Interviewer: What chemical problem does this site on a bacterial CYTH domain-containing protein pose?

Designer: A binder must cover hydrophobic side chains on strands and a helix while accommodating polar and acidic neighbours. All structures and binding outcomes here are computational predictions, not measurements.

Interviewer: The target sequence is: MAVEIERKWLVPGPLPGIVAAVAAEPIEQGYLVIAEDGSEARLRRKSGRPVLTVKSAGTLTRQETEIDLSEDQYAALWPATAGRRLTKDRHRLPDGIDVDVYTGALAGLIVAEVEFASESDADAFTAPDWFGTDVTADLAYKNHRLATRGRPDGA

The starting 93-residue minibinder is: SELIALLKVLIKLLKEVLKNMREDEEFDVEVGRAYAGVLFKIFQLMMANGGISVDFKFDASKLNSKEDIEKFMKELIKKAKEIAKELEEEEEQ

In silico complex, binder last:
Amino acid sequence: MAVEIERKWLVPGPLPGIVAAVAAEPIEQGYLVIAEDGSEARLRRKSGRPVLTVKSAGTLTRQETEIDLSEDQYAALWPATAGRRLTKDRHRLPDGIDVDVYTGALAGLIVAEVEFASESDADAFTAPDWFGTDVTADLAYKNHRLATRGRPDGA
Amino acid sequence: SELIALLKVLIKLLKEVLKNMREDEEFDVEVGRAYAGVLFKIFQLMMANGGISVDFKFDASKLNSKEDIEKFMKELIKKAKEIAKELEEEEEQ
Repeated sequence: MAVEIERKWLVPGPLPGIVAAVAAEPIEQGYLVIAEDGSEARLRRKSGRPVLTVKSAGTLTRQETEIDLSEDQYAALWPATAGRRLTKDRHRLPDGIDVDVYTGALAGLIVAEVEFASESDADAFTAPDWFGTDVTADLAYKNHRLATRGRPDGA
Repeated sequence: SELIALLKVLIKLLKEVLKNMREDEEFDVEVGRAYAGVLFKIFQLMMANGGISVDFKFDASKLNSKEDIEKFMKELIKKAKEIAKELEEEEEQ
């Protein structure tokens, strides 16, 4: 199983020019399965590329398995995600930083995600001053929660 | 044909998970059990979409070791292959 090590921050805005200058990659995603422990199966289309991902429970560190789908496979599975979907525009910066500008029902939410090679790298990371609250451990900001329950209070 | 393609996706995913489990020296049974549950739910969604009723059950309480989980996933692969083969034979008539 591949391991994903990731921290998340709210970005209160406005977006710095370095983010705005990067072309956004549109993402749509929906959840086929959300288990009680927080493990999930997710469909995602990023810049037209459809994938299916299974992720373990967890916050900082999660295990994942991902496979590519054909357009026909994606279309056949997508209806099963009804009511558990979100969209966002991803701005990919250097050093593993992704800034996601949520759209649709989640408009106004901006989240910075940083992926790390190790937990010690994650612990050592110093966030830029334009990052806001660290929400890595806040389950309300997991995408499957956003997709089912919307923006948390105070977001 | 769409269901056949979806079953092949599930088989590919199950095989990849099995491979990763066998290579994982620090295998966590709780993680493996959760993966088995999620993969089984994907299978159920595919069968429901295809209108196929299948007598194949998931019982987390019986998945207490790496070997139990591997056996379950192999049985699910076998079942998915059987269904895909039957559907392929029906489409060839």

I name each change by its binder residue. What about Glu16→Asp + Ala34→His + Ile42→Leu + Leu45→Pro?

Designer: Glu16, Ile42 and Leu45 rest on target Thr65, Ala41 and Leu32 respectively, while Ala34 grazes Asp37 and Ser39. The candidate ranks lower, with no reliable pose. Proline may disrupt the binder's second helix, though four changes obscure the cause.

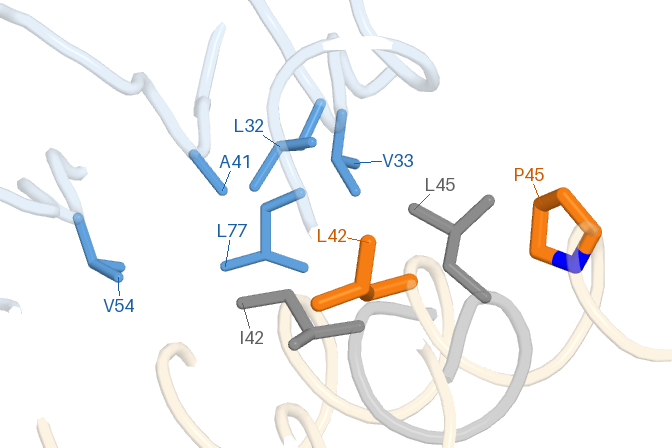
Ile42→Leu + Leu45→Pro near target Leu32, Val33 and Ala41, with old side chains gray, new ones orange and target residues blue. Here and below, any dashes link polar atoms that lie close in one sampled model; the discussion ignores those that don't recur across predictions.

Interviewer: And Val38→His + Lys41→Glu?

Designer: Both original residues touch target Val33, and Val38 also meets Ser39, Ala41 and Val54. The pair is predicted to be harmful, leaving placement uncertain. Histidine may crowd this patch, or nearby acids may repel glutamate.

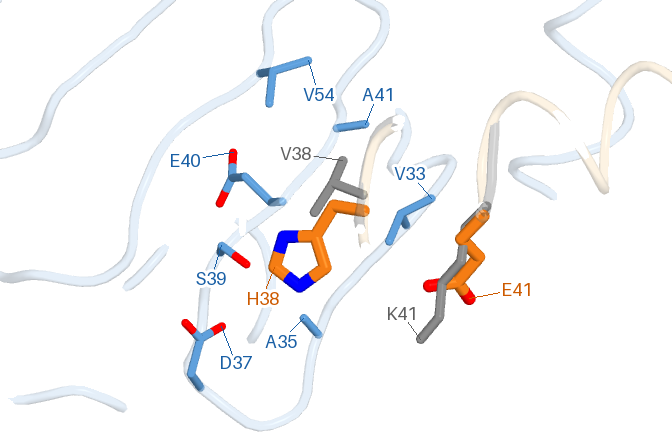
Val38→His + Lys41→Glu, overlaid on the earlier pose, near target Val33, Glu40 and Ala41.

Interviewer: What about Leu6→Arg + Leu13→Met?

Designer: In the first helix, Leu6 covers target Gln73, Ala76 and Leu77, and Leu13 covers Leu52, Thr65 and Ile67. This is a poorer predicted binder, without a dependable pose. Burying arginine's charge could be costly.

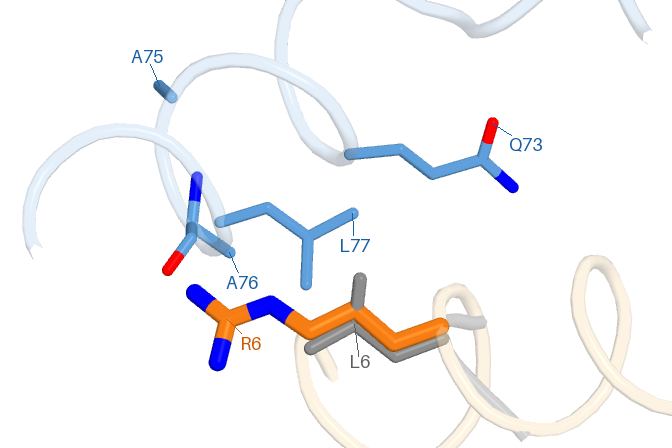
Leu6→Arg, overlaid on the earlier pose, near target Gln73, Ala76 and Leu77.

Interviewer: Take Ala5→Ile + Val31→Asp + Tyr35→Ile + Ile42→Leu.

Designer: Ala5's backbone hydrogen-bonds to target Gln73, Val31 touches Met1 and Gln63, and Ile42 touches Ala41. Tyr35 lies against Met1, Val54 and Ser56, hydrogen-bonding to the target backbone at Val54, Gln63 and Glu64.

The combination ranks far higher and becomes the incumbent. Ile5 now meets target Gln73, Asp31 meets Ser56 and Gln63, Ile35 meets Val54 and Ser56, and Leu42 meets Leu32 and Val33. Binder Lys12 and Asn20 gain hydrogen bonds to target Asp68's backbone and Thr65. Losing tyrosine's bulk may let the helices settle, but no change earns individual credit.

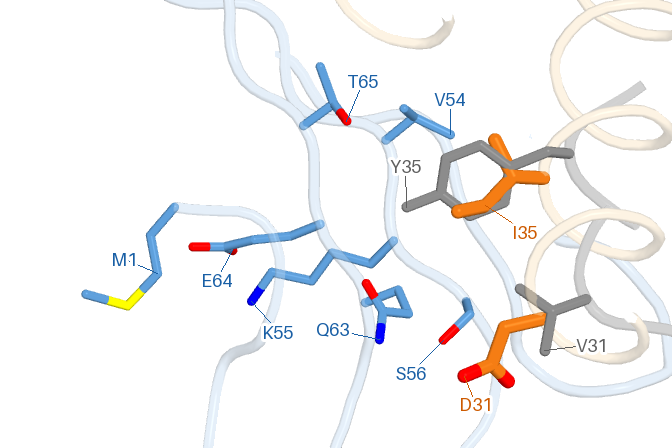
Tyr35→Ile + Val31→Asp near target Val54, Ser56 and Gln63.

Interviewer: How does Ile5→Asn + Leu13→Met + Asp31→Asn + Val38→Lys compare?

Designer: Ile5 contacts target Gln73, Leu13 contacts Leu52 and Ile67, Asp31 contacts Ser56 and Gln63, and Val38 spans Val33, Ser39, Glu40, Ala41 and Val54. These changes are expected to reduce affinity. The binder docks differently, with Asn5 at target Asp37 and Lys38 at Ile67, Asp68 and Gln73. Lysine may be incompatible with valine's former niche.

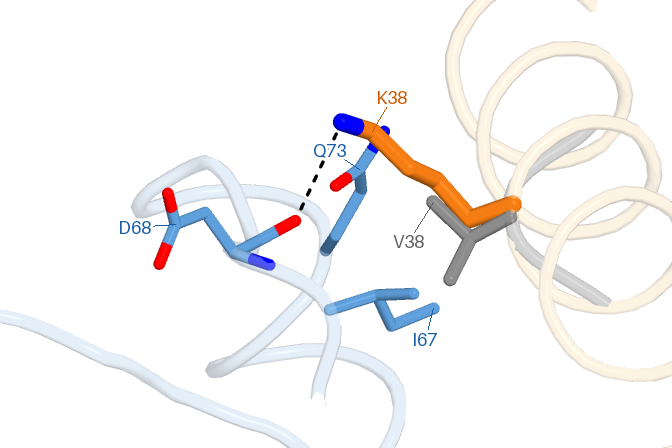
Val38→Lys near target Ile67, Asp68 and Gln73, with the old binder overlaid on the new pose.

Interviewer: And Leu13→Tyr + Ala34→Asn?

Designer: Leu13 sits on target Leu52 and Ile67, while Ala34 skims Asp37 and Ser39. The candidate is expected to be a much weaker binder, with no convincing pose. Either replacement could be too large.

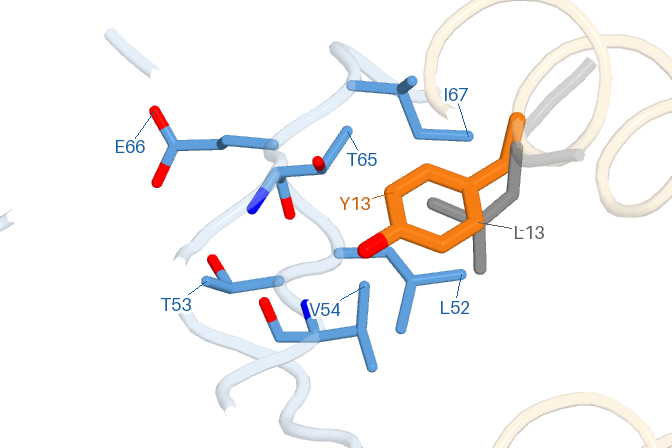
Leu13→Tyr, overlaid on the earlier pose, near target Leu52, Val54 and Ile67.

Interviewer: What about Leu13→Val + Ala34→Leu, starting from those same contacts?

Designer: That ranks far lower, and its placement is unresolved. Valine may leave a gap, but both candidates also enlarge binder Ala34, so crowding there could explain both.

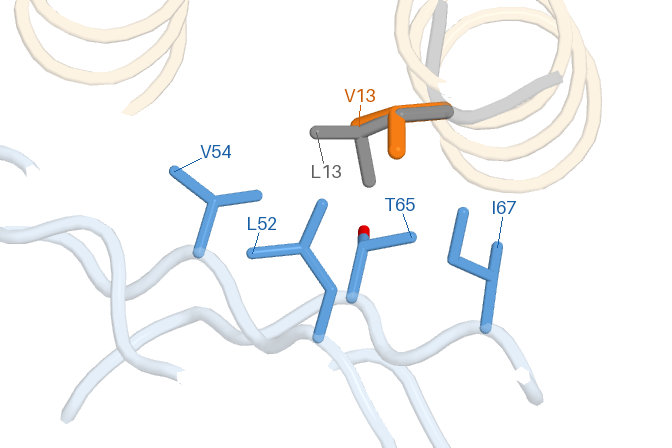
Leu13→Val, overlaid on the earlier pose, near target Leu52 and Ile67.

Interviewer: Consider Glu16→Ala + Ala34→Val + Val38→Leu + Leu42→Ala.

Designer: Glu16 lies along target Thr65 and Ile67, Ala34 and Val38 border Ser39, and Leu42 covers Leu32 and Val33. The set is predicted to be very harmful, and no clear pose emerges. It plausibly strips packing at two positions while crowding the others.

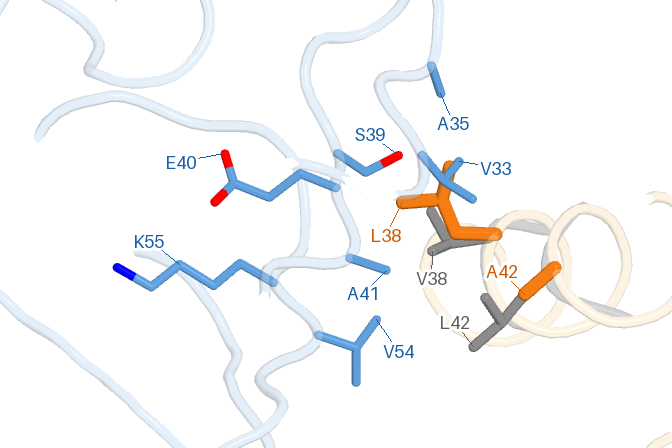
Val38→Leu + Leu42→Ala, overlaid on the earlier pose, near target Val33, Ala41 and Val54.

Interviewer: And Asn20→Thr + Leu42→Phe?

Designer: Asn20 hydrogen-bonds to target Thr65, and Leu42 rests on Leu32 and Val33. This makes a much poorer predicted binder. Phe42 reaches target Leu52 and Leu77 but leaves Val33, while Thr20 only brushes Thr65. The lost hydrogen bond may outweigh the new packing.

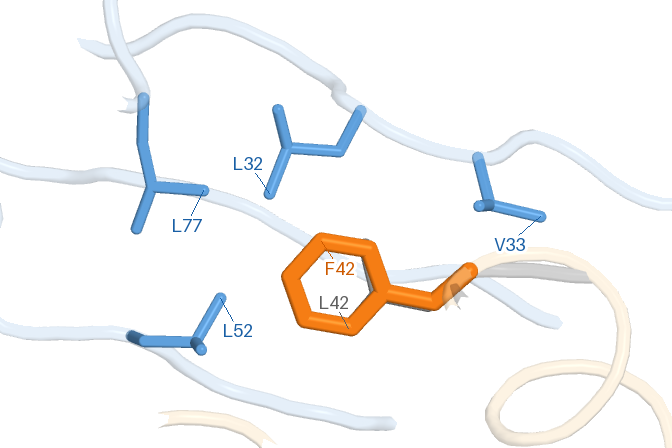
Leu42→Phe near target Leu32, Val33, Leu52 and Leu77.

Interviewer: How about Lys12→Arg + Val38→Met?

Designer: Lys12 touches target Ile67 and bonds to Asp68's backbone, while Val38 occupies its niche beside Val33. The pair is expected to reduce affinity sharply. Arg12 keeps the bond but loses Ile67, and Met38 keeps valine's partners. Those contacts hardly explain so large a drop.

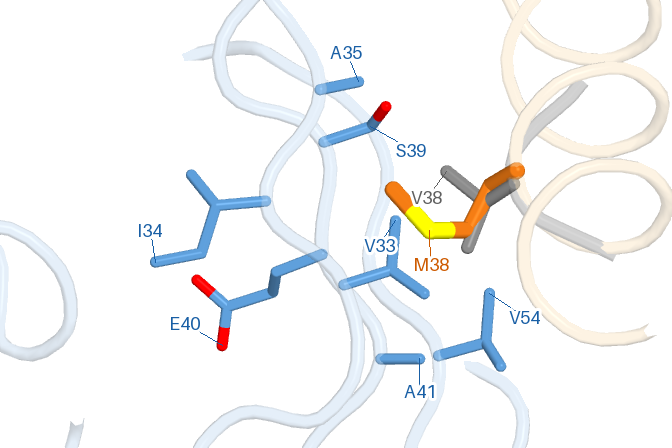
Val38→Met near target Val33, Ser39, Ala41 and Val54.

Interviewer: What of Asp31→Thr + Lys41→Arg?

Designer: Asp31 adjoins target Ser56 and Gln63, and Lys41 leans on Val33. The candidate is expected to be a much stronger binder, so both changes enter the incumbent. Thr31 retains only Gln63, Arg41 stays on Val33, and binder Leu13 gains target Val54 as Val38 loses Val54 and Glu40. Removing an acid may suit this acidic target, though the contacts explain little.

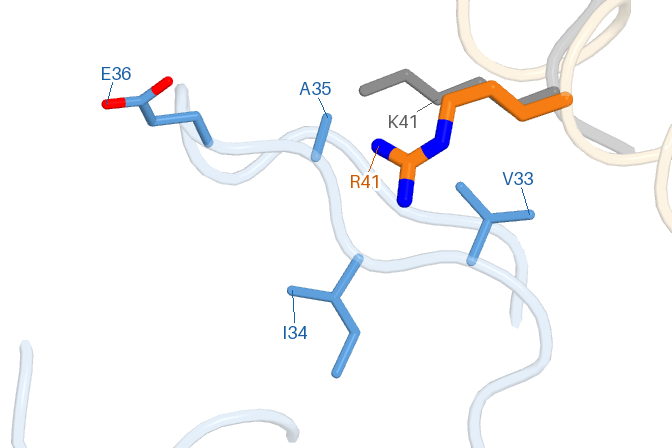
Lys41→Arg near target Val33, Ile34 and Glu36.

Interviewer: And Asn20→Thr + Asp24→Val?

Designer: Asn20 now hydrogen-bonds to target Thr65 and, backbone to backbone, to Met1. Asp24, in a loop, grazes Met1 and Gln63. This ranks far lower. Thr20 loses both bonds and touches target Ala2, which Val24 only skims. Both candidates containing Thr20 suggest asparagine matters, though neither isolates it.

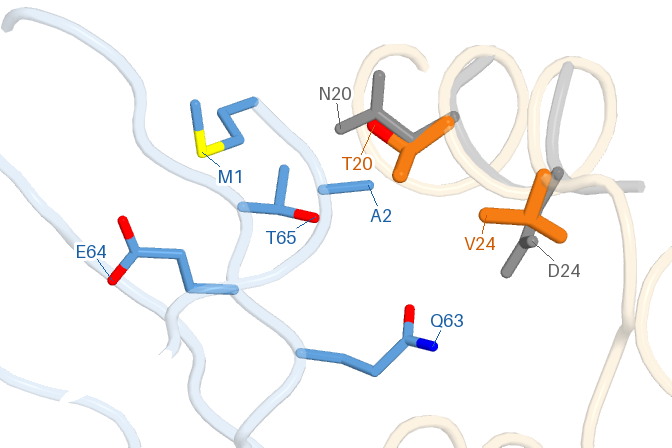
Asn20→Thr + Asp24→Val near target Met1, Ala2 and Thr65.

Interviewer: What about Glu2→Arg + Leu6→Met?

Designer: Both original residues touch target Ala76, and Leu6 also touches Leu77. The changes are predicted to be helpful and join the incumbent. Arg2 adds a hydrogen bond to Ala76's backbone, Met6 keeps leucine's partners, and binder Ile5 and Val9 gain target Ala76 and Leu77 respectively. Together they may seat the first helix more snugly.

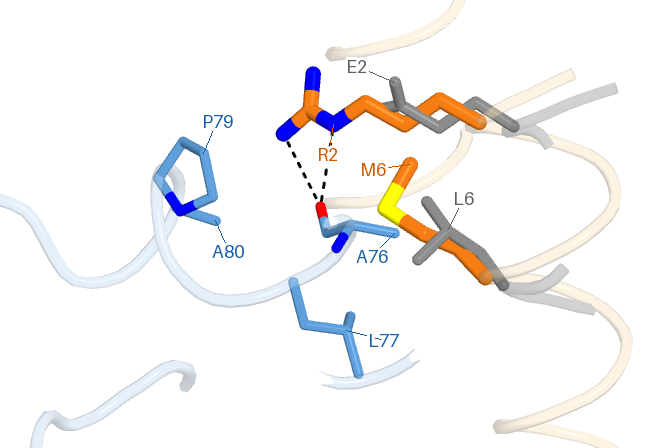
Leu6→Met + Glu2→Arg near target Ala76 and Leu77.

Interviewer: And Val9→Ile + Glu16→Met?

Designer: Val9 nestles among target Leu69, Gln73 and Leu77, and Glu16 lies on Thr65 and Ile67. The result is a far poorer predicted binder. Both replacements keep those partners, though binder Val38 loses target Glu40. The contacts leave the cause unclear.

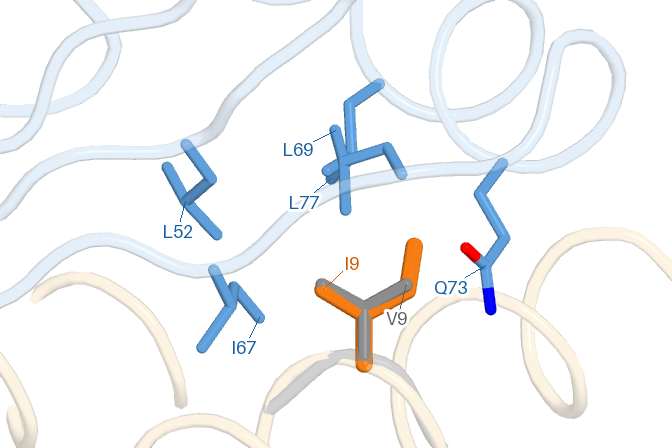
Val9→Ile near target Leu69, Gln73 and Leu77.

Interviewer: How does Val17→Ala + Thr31→Asp + Ala80→Val + Glu92→Lys fare?

Designer: Val17 touches target Thr65 and Thr31 touches Gln63, while the other two, in the third helix, make no lasting target contact. It ranks far lower, without a trustworthy pose. Lost packing or the restored acid could contribute.

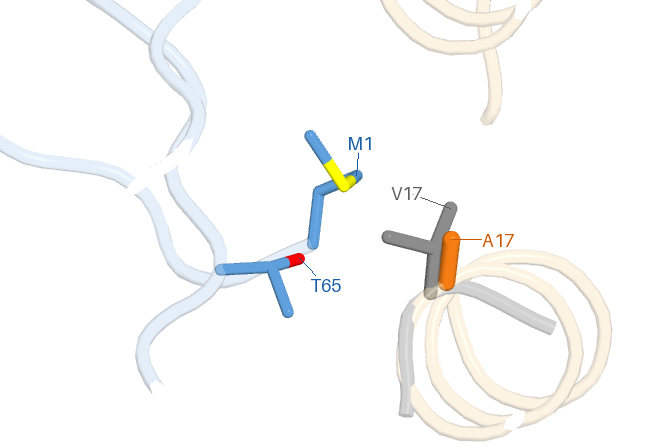
Val17→Ala, overlaid on the earlier pose, near target Met1 and Thr65.

Interviewer: Which design comes out best?

Designer: The incumbent, carrying Glu2→Arg + Ala5→Ile + Leu6→Met + Val31→Thr + Tyr35→Ile + Lys41→Arg + Ile42→Leu. It ranks far above the start and has a confidently modelled interface. Its sequence is: SRLIIMLKVLIKLLKEVLKNMREDEEFDVETGRAIAGVLFRLFQLMMANGGISVDFKFDASKLNSKEDIEKFMKELIKKAKEIAKELEEEEEQ

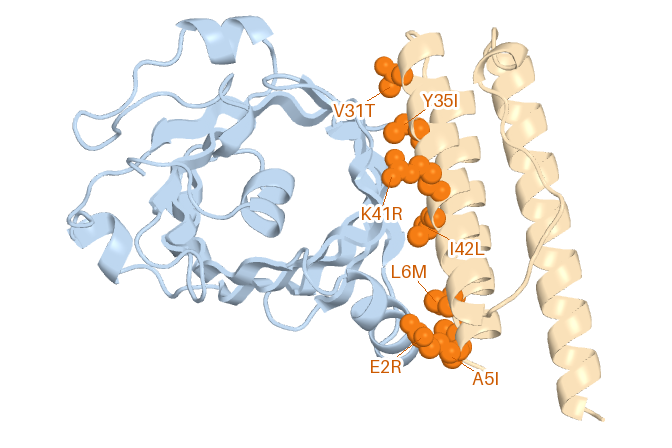
The final complex, with the target pale blue, the binder pale orange and side chains that differ from the start as orange spheres.

Interviewer: So what does this target want?

Designer: The predictions favor moderately sized hydrophobic side chains along two binder helices. Ile5, Met6, Val9 and Leu13 cover the target from its helix at Ala76 and Leu77 across to Leu52 and Ile67. Ile35, Val38 and Leu42 cover target Val54, Ala41, Val33 and Leu32.

Around them, the predictions favor neutral Thr31 and polar anchors: binder Arg2, Lys12 and Arg41 bond to the target backbone at Ala76, Asp68 and Ile34, and Asn20 bonds to Met1 and Thr65. They argue against enlarging binder Ala34 or Val38, replacing Leu13 or Asn20, putting charges in the hydrophobic patch, and placing proline within a helix. Because the changes come in groups, each single-position preference remains an inference.